The target is a colicin E5 ribonuclease domain-containing protein from the Telluria group.

Target sequence: MIIDDKILEQLEARGWTEQEVLDLIDTKPVGRSSDNRTPRKTGDGGGRRDTATVYGSRDGGHIVVNDRTGEVVHISDKNDPYWKSDSRIIWE

Starting binder sequence: SYSSPRAVRTALHAILRNAHDAGVPLSDDDLRRIKEGIINLYELAGDDEHAFNQVYLHAREFGFADEVVAILREVLPPEVLAEVEEFVRAAQ

Co-folded model of the target and the binder:
């Protein structure tokens, strides 16, 4: 599992600890998504065209992890009562 | 202006909800405040398109997607806008 500087900066503000993120990837997936980030967003000069797995819960906080690279692509904001789940997620 | 992306989203949610609950279009003042909020959000979140995806989802919930997308197109730089527009297309 890989957590870049963008995600690291978001953790506390969005109500996550790094350990909580690490623990979630060992749980049963709750959905499917994708990682289609462009090279500008990835930091290694390569784009992504990968499937991704969603862990956590629809309403209690979730993360999206790239299946090939193990990168954490997105974390939800657990401290926002109005947070809207990404509509591209296919919940299982 | 606000000090966090969450505070901006909360303020935008209130504007959208109030117009929706009153059964009226967004006023010129509402549109100005939403535009100012999106500019503030860009200053706080930079090129993180997920912040603007949230704004779109809130606007769609209350029936003001077209108005808010027009503002996003006016304000956002092309590289961020392209990612937000891809999200909007996929969300429909």
């Amino acid at each position: 599992m890989i957590i870049d500087d963008k995600i690291l900066e978001q953790l506390e503000a969005r109500g996550w600890t790094e350990q909580e993120v690490l623990d979630l990837i060992d749980t049963k997936p709750v959905g499917r998504s994708s990682d289609n980030r462009t090279p500008r967003k990835t930091g290694d000069g390569g784009g992504r065209r990968d499937t991704a797995t969603v862990y956590g819960s629809r309403d209690g906080g979730h993360i999206v992890v790239n299946d090939r690279t193990g990168e954490v692509v997105h974390i939800s904001d657990k401290n926002d009562p109005y947070w809207k789940s990404d509509s591209r997620i296919i919940w299982e | 202006s606000y000090s966090s992306p969450r505070a901006v989203r909360t303020a935008l949610h209130a504007i959208l909800r109030n117009a929706h609950d009153a059964g009226v279009p967004l006023s010129d003042d509402d549109l100005r405040r939403i535009k100012e909020g999106i500019i503030n959000l860009y200053e706080l979140a930079g090129d993180d398109e997920h912040a603007f995806n949230q704004v779109y989802l809130h606007a769609r919930e209350f029936g003001f997607a077209d108005e808010v997308v027009a503002i996003l197109r006016e304000v956002l730089p092309p590289e961020v806008l392209a990612e937000v527009e891809e999200f909007v297309r996929a969300a429909q």

All structures and binding outcomes here are computed predictions, and none has been measured.

The first candidate is Arg9→Ala, in the binder's first helix. Arg9 forms salt bridges with the target's Asp77 and Asp80 and packs against its Trp83. Predicted binding is weakened relative to the starting design, which remains the baseline, the best design so far. The variant cannot be placed confidently on the target, but alanine presumably lacks the charge and reach this acidic patch calls for.

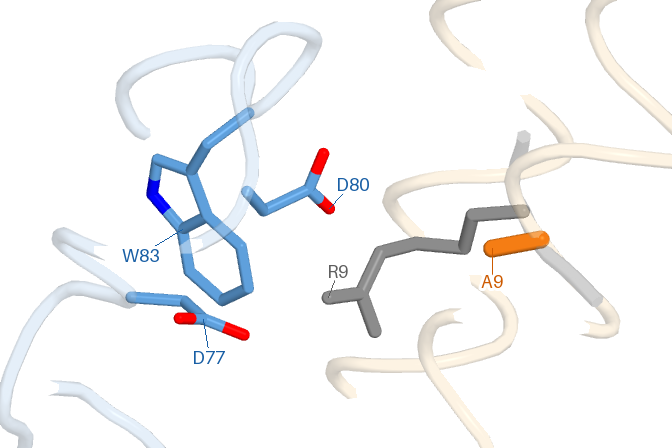
Arg9→Ala near the target's Asp77, Asp80 and Trp83, with the old side chain gray, the new one orange and target residues blue. Dashes in these pictures mark polar contacts in a single prediction; the description keeps to bonds found in a majority of the models.

Arg6→Gly + Arg9→Val changes the same arginine and a neighbor. Arg6 pairs with the target's Asp77, hydrogen-bonds to the backbone of Ala13 and Asn79, and rests against Asn79 and Asp80. The computed effect on binding is strongly unfavorable. Again no reliable pose emerges. Losing both positive charges probably matters, and glycine may also loosen the helix.

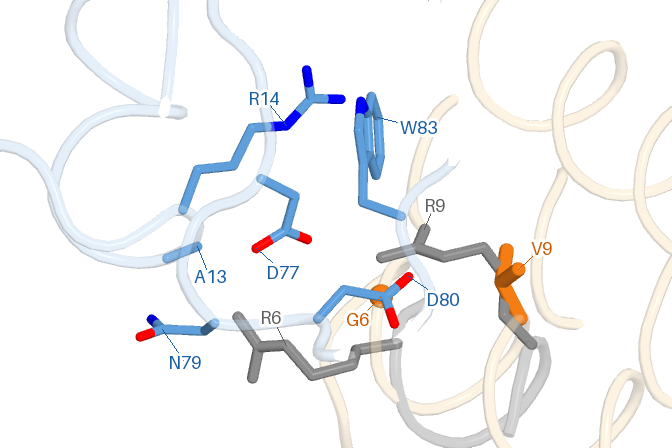
Arg6→Gly + Arg9→Val beside the target's Asp77, Asn79, Asp80 and Trp83.

Next comes His13→Arg + Phe87→Leu. His13, in helix 1, lies against the target's Tyr82, and Phe87, in helix 5, against its Asp86 and Arg88. The pair is predicted to strengthen the interaction greatly and becomes the baseline. Arg13 keeps the Tyr82 contact, while Leu87 touches only Arg88. The smaller leucine may fit more comfortably, but this candidate cannot separate the two replacements.

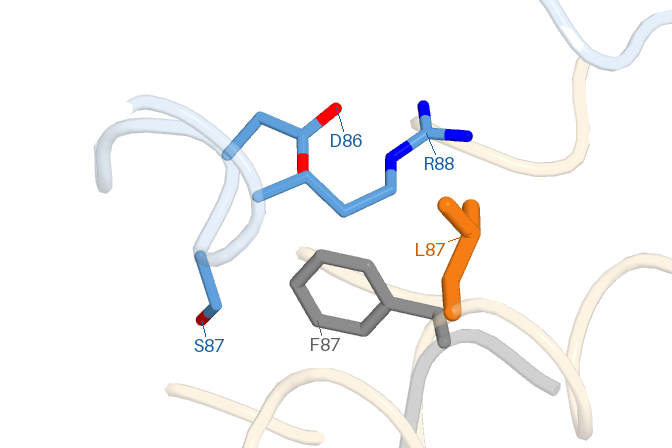
Phe87→Leu beside the target's Asp86, Ser87 and Arg88.

Thr10→Asn alters a helix 1 residue with no consistent target contact. The change increases the binder's predicted affinity and is carried forward. Asn10 settles against the target's Tyr82, and the binder's Glu61 now packs on the target's Lys84, although His58 loses its hydrogen bond to the Tyr82 backbone. Asparagine's amide probably reaches a surface that threonine could not.

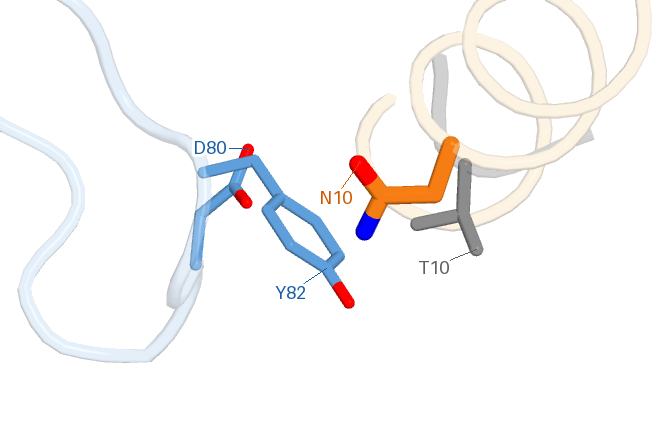
Thr10→Asn near the target's Asp80 and Tyr82.

In Asn40→His + Arg60→Gln + Glu83→Asp, Asn40 starts without a lasting contact and Arg60 only grazes the target's Ser87. Glu83, in helix 5, hydrogen-bonds to the target's Thr38, pairs with Arg40 and packs on Lys41. Modelled recognition improves, and all three replacements join the baseline. Asp83 keeps only the salt bridge, while His40 and Gln60 make no regular contact. The binder's Glu79 gains a backbone hydrogen bond to the target's Arg40, and Ala90 meets its Ser87. Helix 5 may sit better, though no single replacement can take the credit.

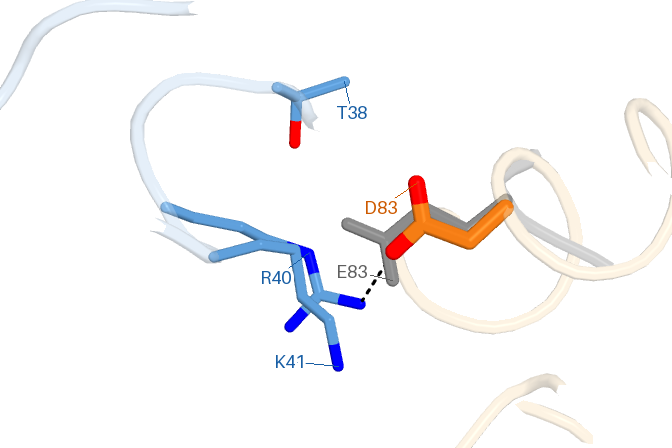
Glu83→Asp beside the target's Thr38, Arg40 and Lys41.

Arg13→Val + His50→Tyr + Gln54→Ile spans helices 1 and 3. Arg13 touches the target's Tyr82 and His50 its His74, while Gln54 packs on Trp83 and Lys84 and hydrogen-bonds to the Lys84 backbone. Predicted binding falls far below the baseline. Tyr50 adds hydrogen bonds to the target's Asp86 and Arg88, but Val13 loses Tyr82 and Ile54 keeps only Trp83. The binder's Arg6 and Arg9 also give up contacts. Together these losses seem to outweigh the new bonds.

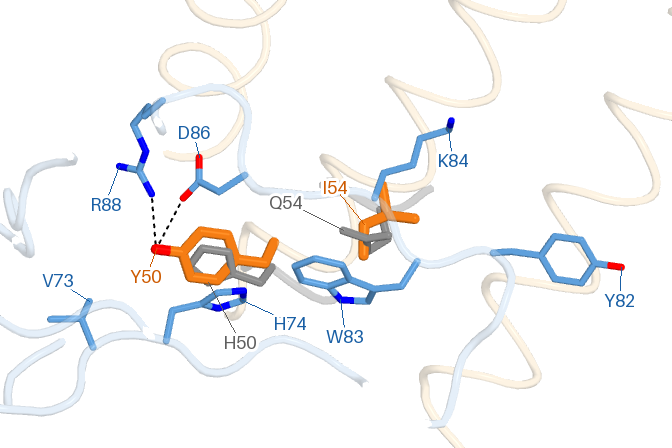
His50→Tyr + Gln54→Ile among the target's His74, Trp83, Lys84, Asp86 and Arg88.

Ala91→Lys changes a residue near the binder's C-terminus that just brushes the target's Ser87. Its expected effect on binding is strongly unfavorable. Lys91 packs on Ser87, but the binder's Glu86 loses its links to the target's Asn36 and Arg88, and Leu87 leaves Arg88. A long, positive side chain near that arginine may push the helix end out of place.

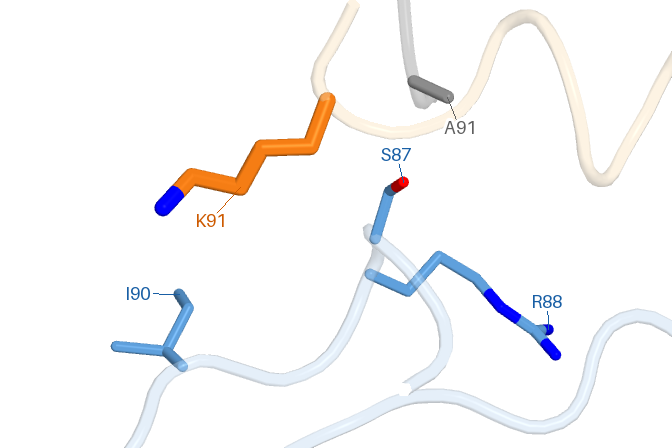
Ala91→Lys near the target's Ser87 and Arg88, with the old binder laid onto the new pose.

Leu57→His replaces a helix 3 residue that rests on the target's Lys84. It weakens the modelled interaction. His57 still touches Lys84, but the binder's His58 and Glu61 no longer pack there. Leucine likely suits the lysine's hydrocarbon stem and leaves room for its neighbors.

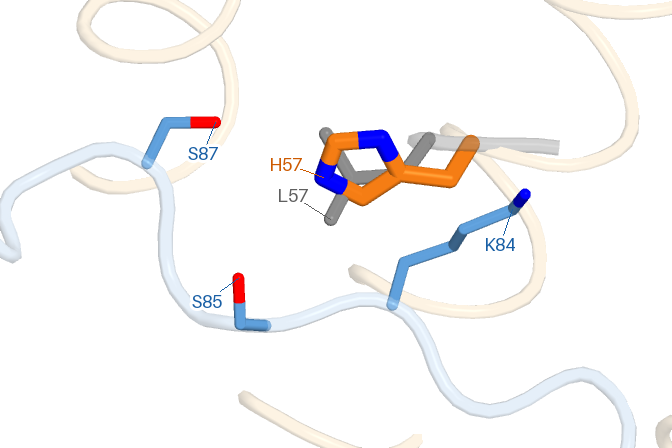
Leu57→His beside the target's Lys84, Ser85 and Ser87.

Arg6→Tyr + Glu61→Lys + Glu79→Met changes three charged residues. Arg6 pairs with the target's Asp77, Glu61 pairs with its Lys84, and Glu79 lies against its Arg40. Predicted affinity decreases sharply. Tyr6 packs on the target's Asn79, Asp80 and Pro81 without arginine's polar bonds, Lys61 finds no stable partner, and Met79 keeps its packing but loses the backbone hydrogen bond. Packing seems a poor substitute for charge pairing here, though the blame cannot be divided.

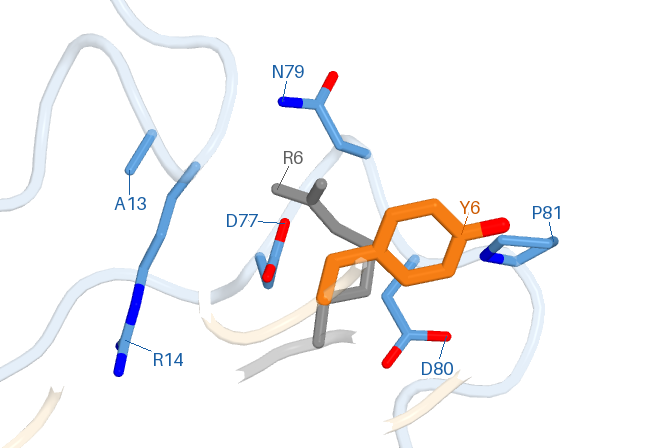
Arg6→Tyr near the target's Asp77, Asn79, Asp80 and Pro81.

Asp47→Glu + Asp48→Gln sits in the loop before helix 3. Asp47 pairs with the target's Arg40 and Lys41 and bonds to Lys41 through its backbone, while Asp48 hydrogen-bonds to Gln10 and pairs with Arg14. Computed recognition is poorer than in the baseline. Glu47 loses the Lys41 salt bridge, and neutral Gln48 loses the one to Arg14. Either loss could matter against this basic surface.

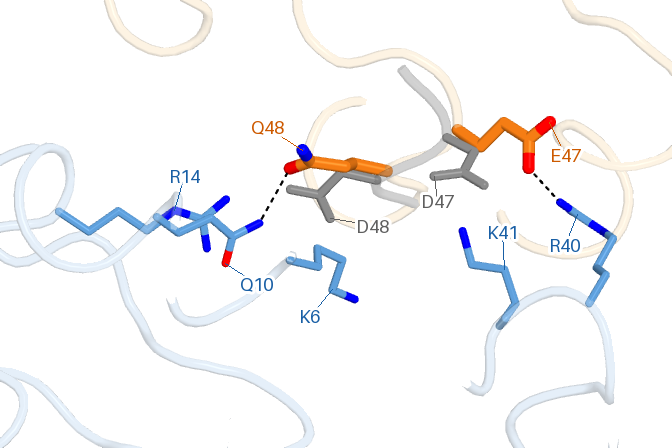
Asp47→Glu + Asp48→Gln facing the target's Gln10, Arg14, Arg40 and Lys41.

Ala90→Gly removes a helix 5 methyl group that packs on the target's Ser87 and Arg88. Binding is predicted to weaken. Gly90 hardly reaches either residue, and the binder's Leu87 also comes off Arg88. The methyl probably fills a small gap while helping the helix hold its shape.

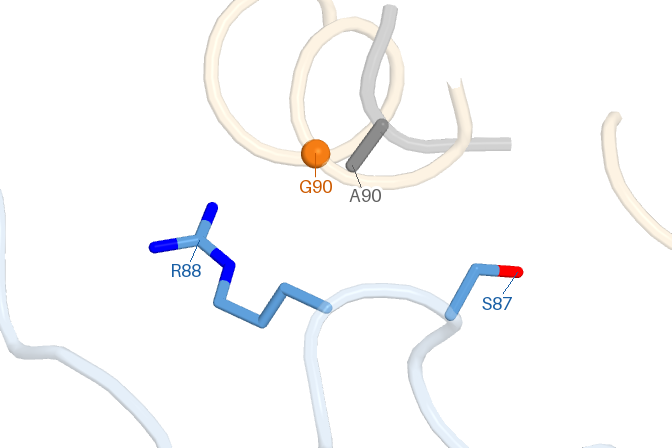
Ala90→Gly beside the target's Ser87 and Arg88.

Asp47→Glu now appears alone, lengthening the acid that faces the target's Arg40 and Lys41. The computed effect is essentially null, and the baseline keeps Asp47. Glu47 again retains the Arg40 salt bridge and the backbone bond while losing the Lys41 salt bridge. That loss appears tolerable, which points to Asp48→Gln as the costly part of the earlier pair.

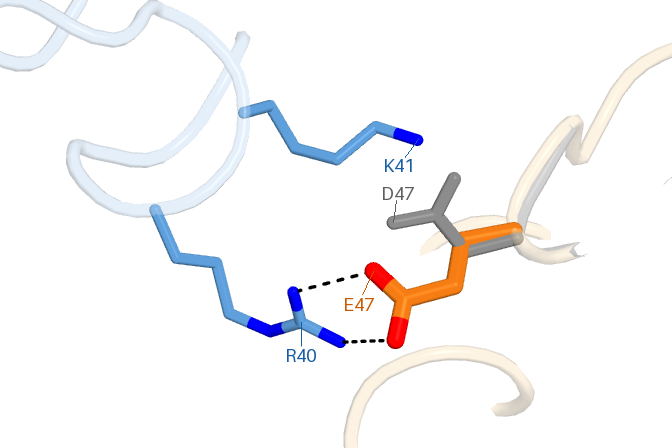
Asp47→Glu beside the target's Arg40 and Lys41.

Arg6→Glu + Glu79→Asp + Ala91→Gln alters residues that respectively pair with the target's Asp77, lie against its Arg40 and skim its Ser87. The combination greatly weakens the predicted interaction. Glu6 still packs on the target's Asn79 and Asp80 but loses the polar bonds, Asp79 scarcely reaches Arg40, and Gln91 adds nothing. The binder's Asp47 also loses its bonds to Arg40 and Lys41. Placing an acid among the target's aspartates is a plausible contributor.

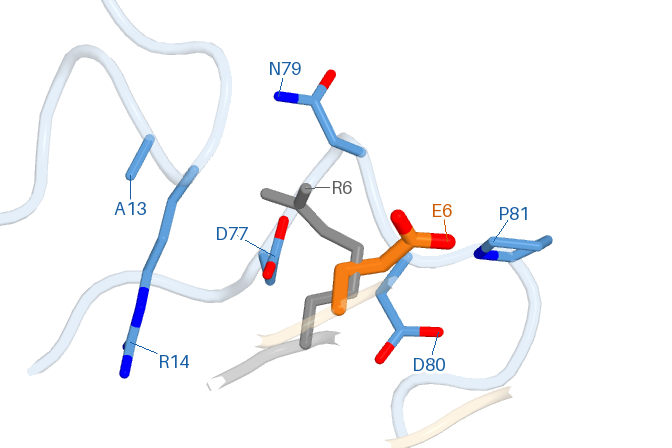
Arg6→Glu near the target's Asp77, Asn79 and Asp80.

Arg13→Tyr + Glu79→Gln changes the residues resting on the target's Tyr82 and Arg40. Expected affinity hardly moves, so the baseline stands. Tyr13 packs on Tyr82, and Gln79 keeps both the packing and the backbone hydrogen bond with Arg40. Neither position seems to depend on its charge.

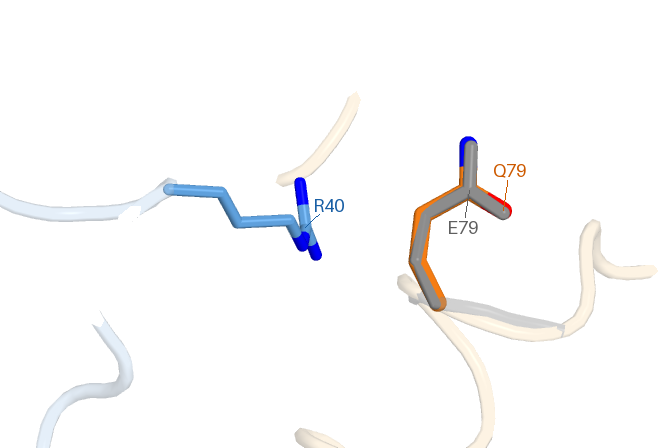
Glu79→Gln beside the target's Arg40.

Arg13→His + Ile34→Leu restores the original residue facing the target's Tyr82 and alters a helix 2 position with no regular target contact. Modelled recognition is about equal to the baseline's, and neither replacement is kept. His13 packs on Tyr82, and Leu34 makes no lasting contact. With histidine apparently serving as well as arginine, the large earlier gain probably came mainly from Phe87→Leu.

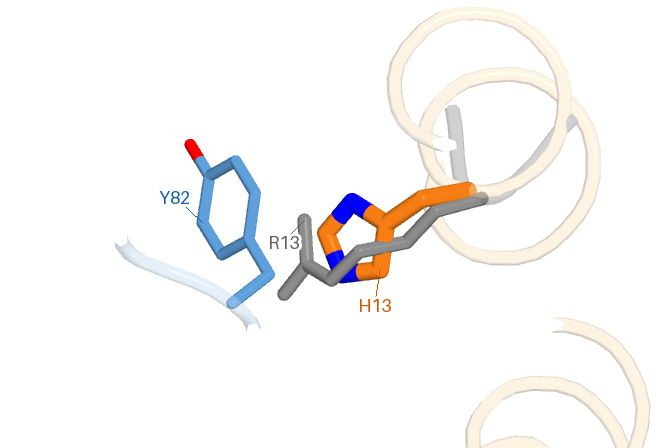
Arg13→His beside the target's Tyr82.

His50→Gln + Leu57→Trp changes the helix 3 residues touching the target's His74 and Lys84. Predicted binding is weaker than the baseline's. Gln50 adds a hydrogen bond to the target's Arg14 and packing on Trp83, while Trp57 extends to its Asp86. However, the binder's Glu61 stops packing on Lys84, and Ala90 leaves Ser87. As with histidine, a ring at position 57 may disturb its neighbors, though Gln50 could share the blame.

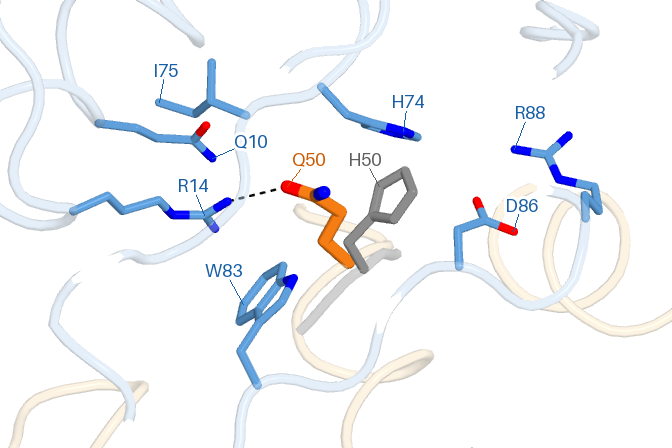
His50→Gln among the target's Arg14, His74 and Trp83.

Asp47→Tyr + Leu87→Phe replaces the acid paired with the target's Arg40 and Lys41 and the leucine on its Arg88. The modelled effect is strongly unfavorable. Tyr47 merely packs on Arg40. Phe87 regains the target's Asp86, but the binder's Glu86 loses its bonds to Asn36 and Arg88. Both the missing charge and the bulkier residue at 87 may contribute.

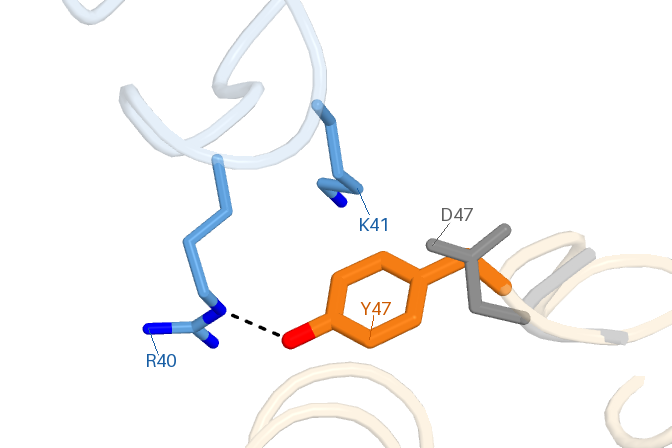
Asp47→Tyr beside the target's Arg40 and Lys41.

Arg6→Lys + Leu57→Glu + Glu61→Lys changes the arginine paired with the target's Asp77 and two residues on its Lys84. The set is predicted to weaken the interaction greatly. Lys6 keeps the hydrogen bond to the target's Asn79 backbone but loses Asp77 and Ala13. Glu57 stays on Lys84 and bonds to Ser87, while Lys61 puts a positive charge beside Lys84. Repulsion there and the loss of arginine's branched, bond-rich tip are both likely costs.

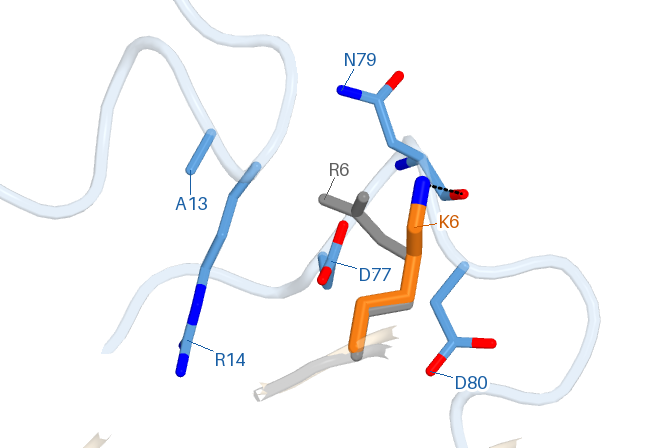
Arg6→Lys near the target's Ala13, Asp77, Asn79 and Asp80.

The best design overall carries Thr10→Asn + His13→Arg + Asn40→His + Arg60→Gln + Glu83→Asp + Phe87→Leu. It is predicted to bind far better than the starting design, with a confidently modelled interface.

Final binder sequence: SYSSPRAVRNALRAILRNAHDAGVPLSDDDLRRIKEGIIHLYELAGDDEHAFNQVYLHAQEFGFADEVVAILREVLPPEVLADVEELVRAAQ

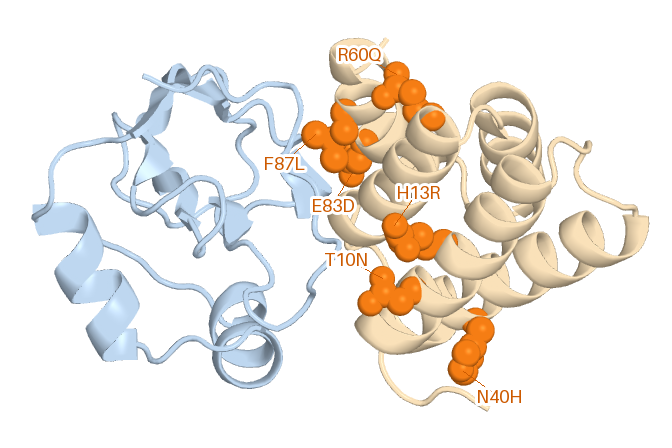
The final complex, with the target pale blue, the binder pale orange and side chains that differ from the start as orange spheres.

The predictions favor a binder that matches the target's charges patch by patch. In helix 1, that means arginines at 6 and 9 facing the target's Asp77 and Asp80, and Asn10, which packs on Tyr82 and hydrogen-bonds to Asp80 in the final model. Position 13 accepts arginine, histidine or tyrosine against Tyr82. The target's Arg14, Arg40 and Lys41 are best met by acids, with aspartate at binder position 48 and either acid at 47, supported by Glu49 and Asp83.

In helix 3, the predictions favor keeping His50 on the target's His74 and surrounding its Lys84 with Gln54, Leu57, His58 and Glu61. In helix 5, they favor glutamate or glutamine at 79 against the target's Arg40, and Glu86, Leu87, Ala90 and Ala91 around its Ser87 and Arg88. They argue against removing the helix 1 arginines, neutralizing the loop's acids, placing like charges together, and using a ring at 57, glycine at 90 or lysine at 91. A new contact is worth little if it displaces those around it.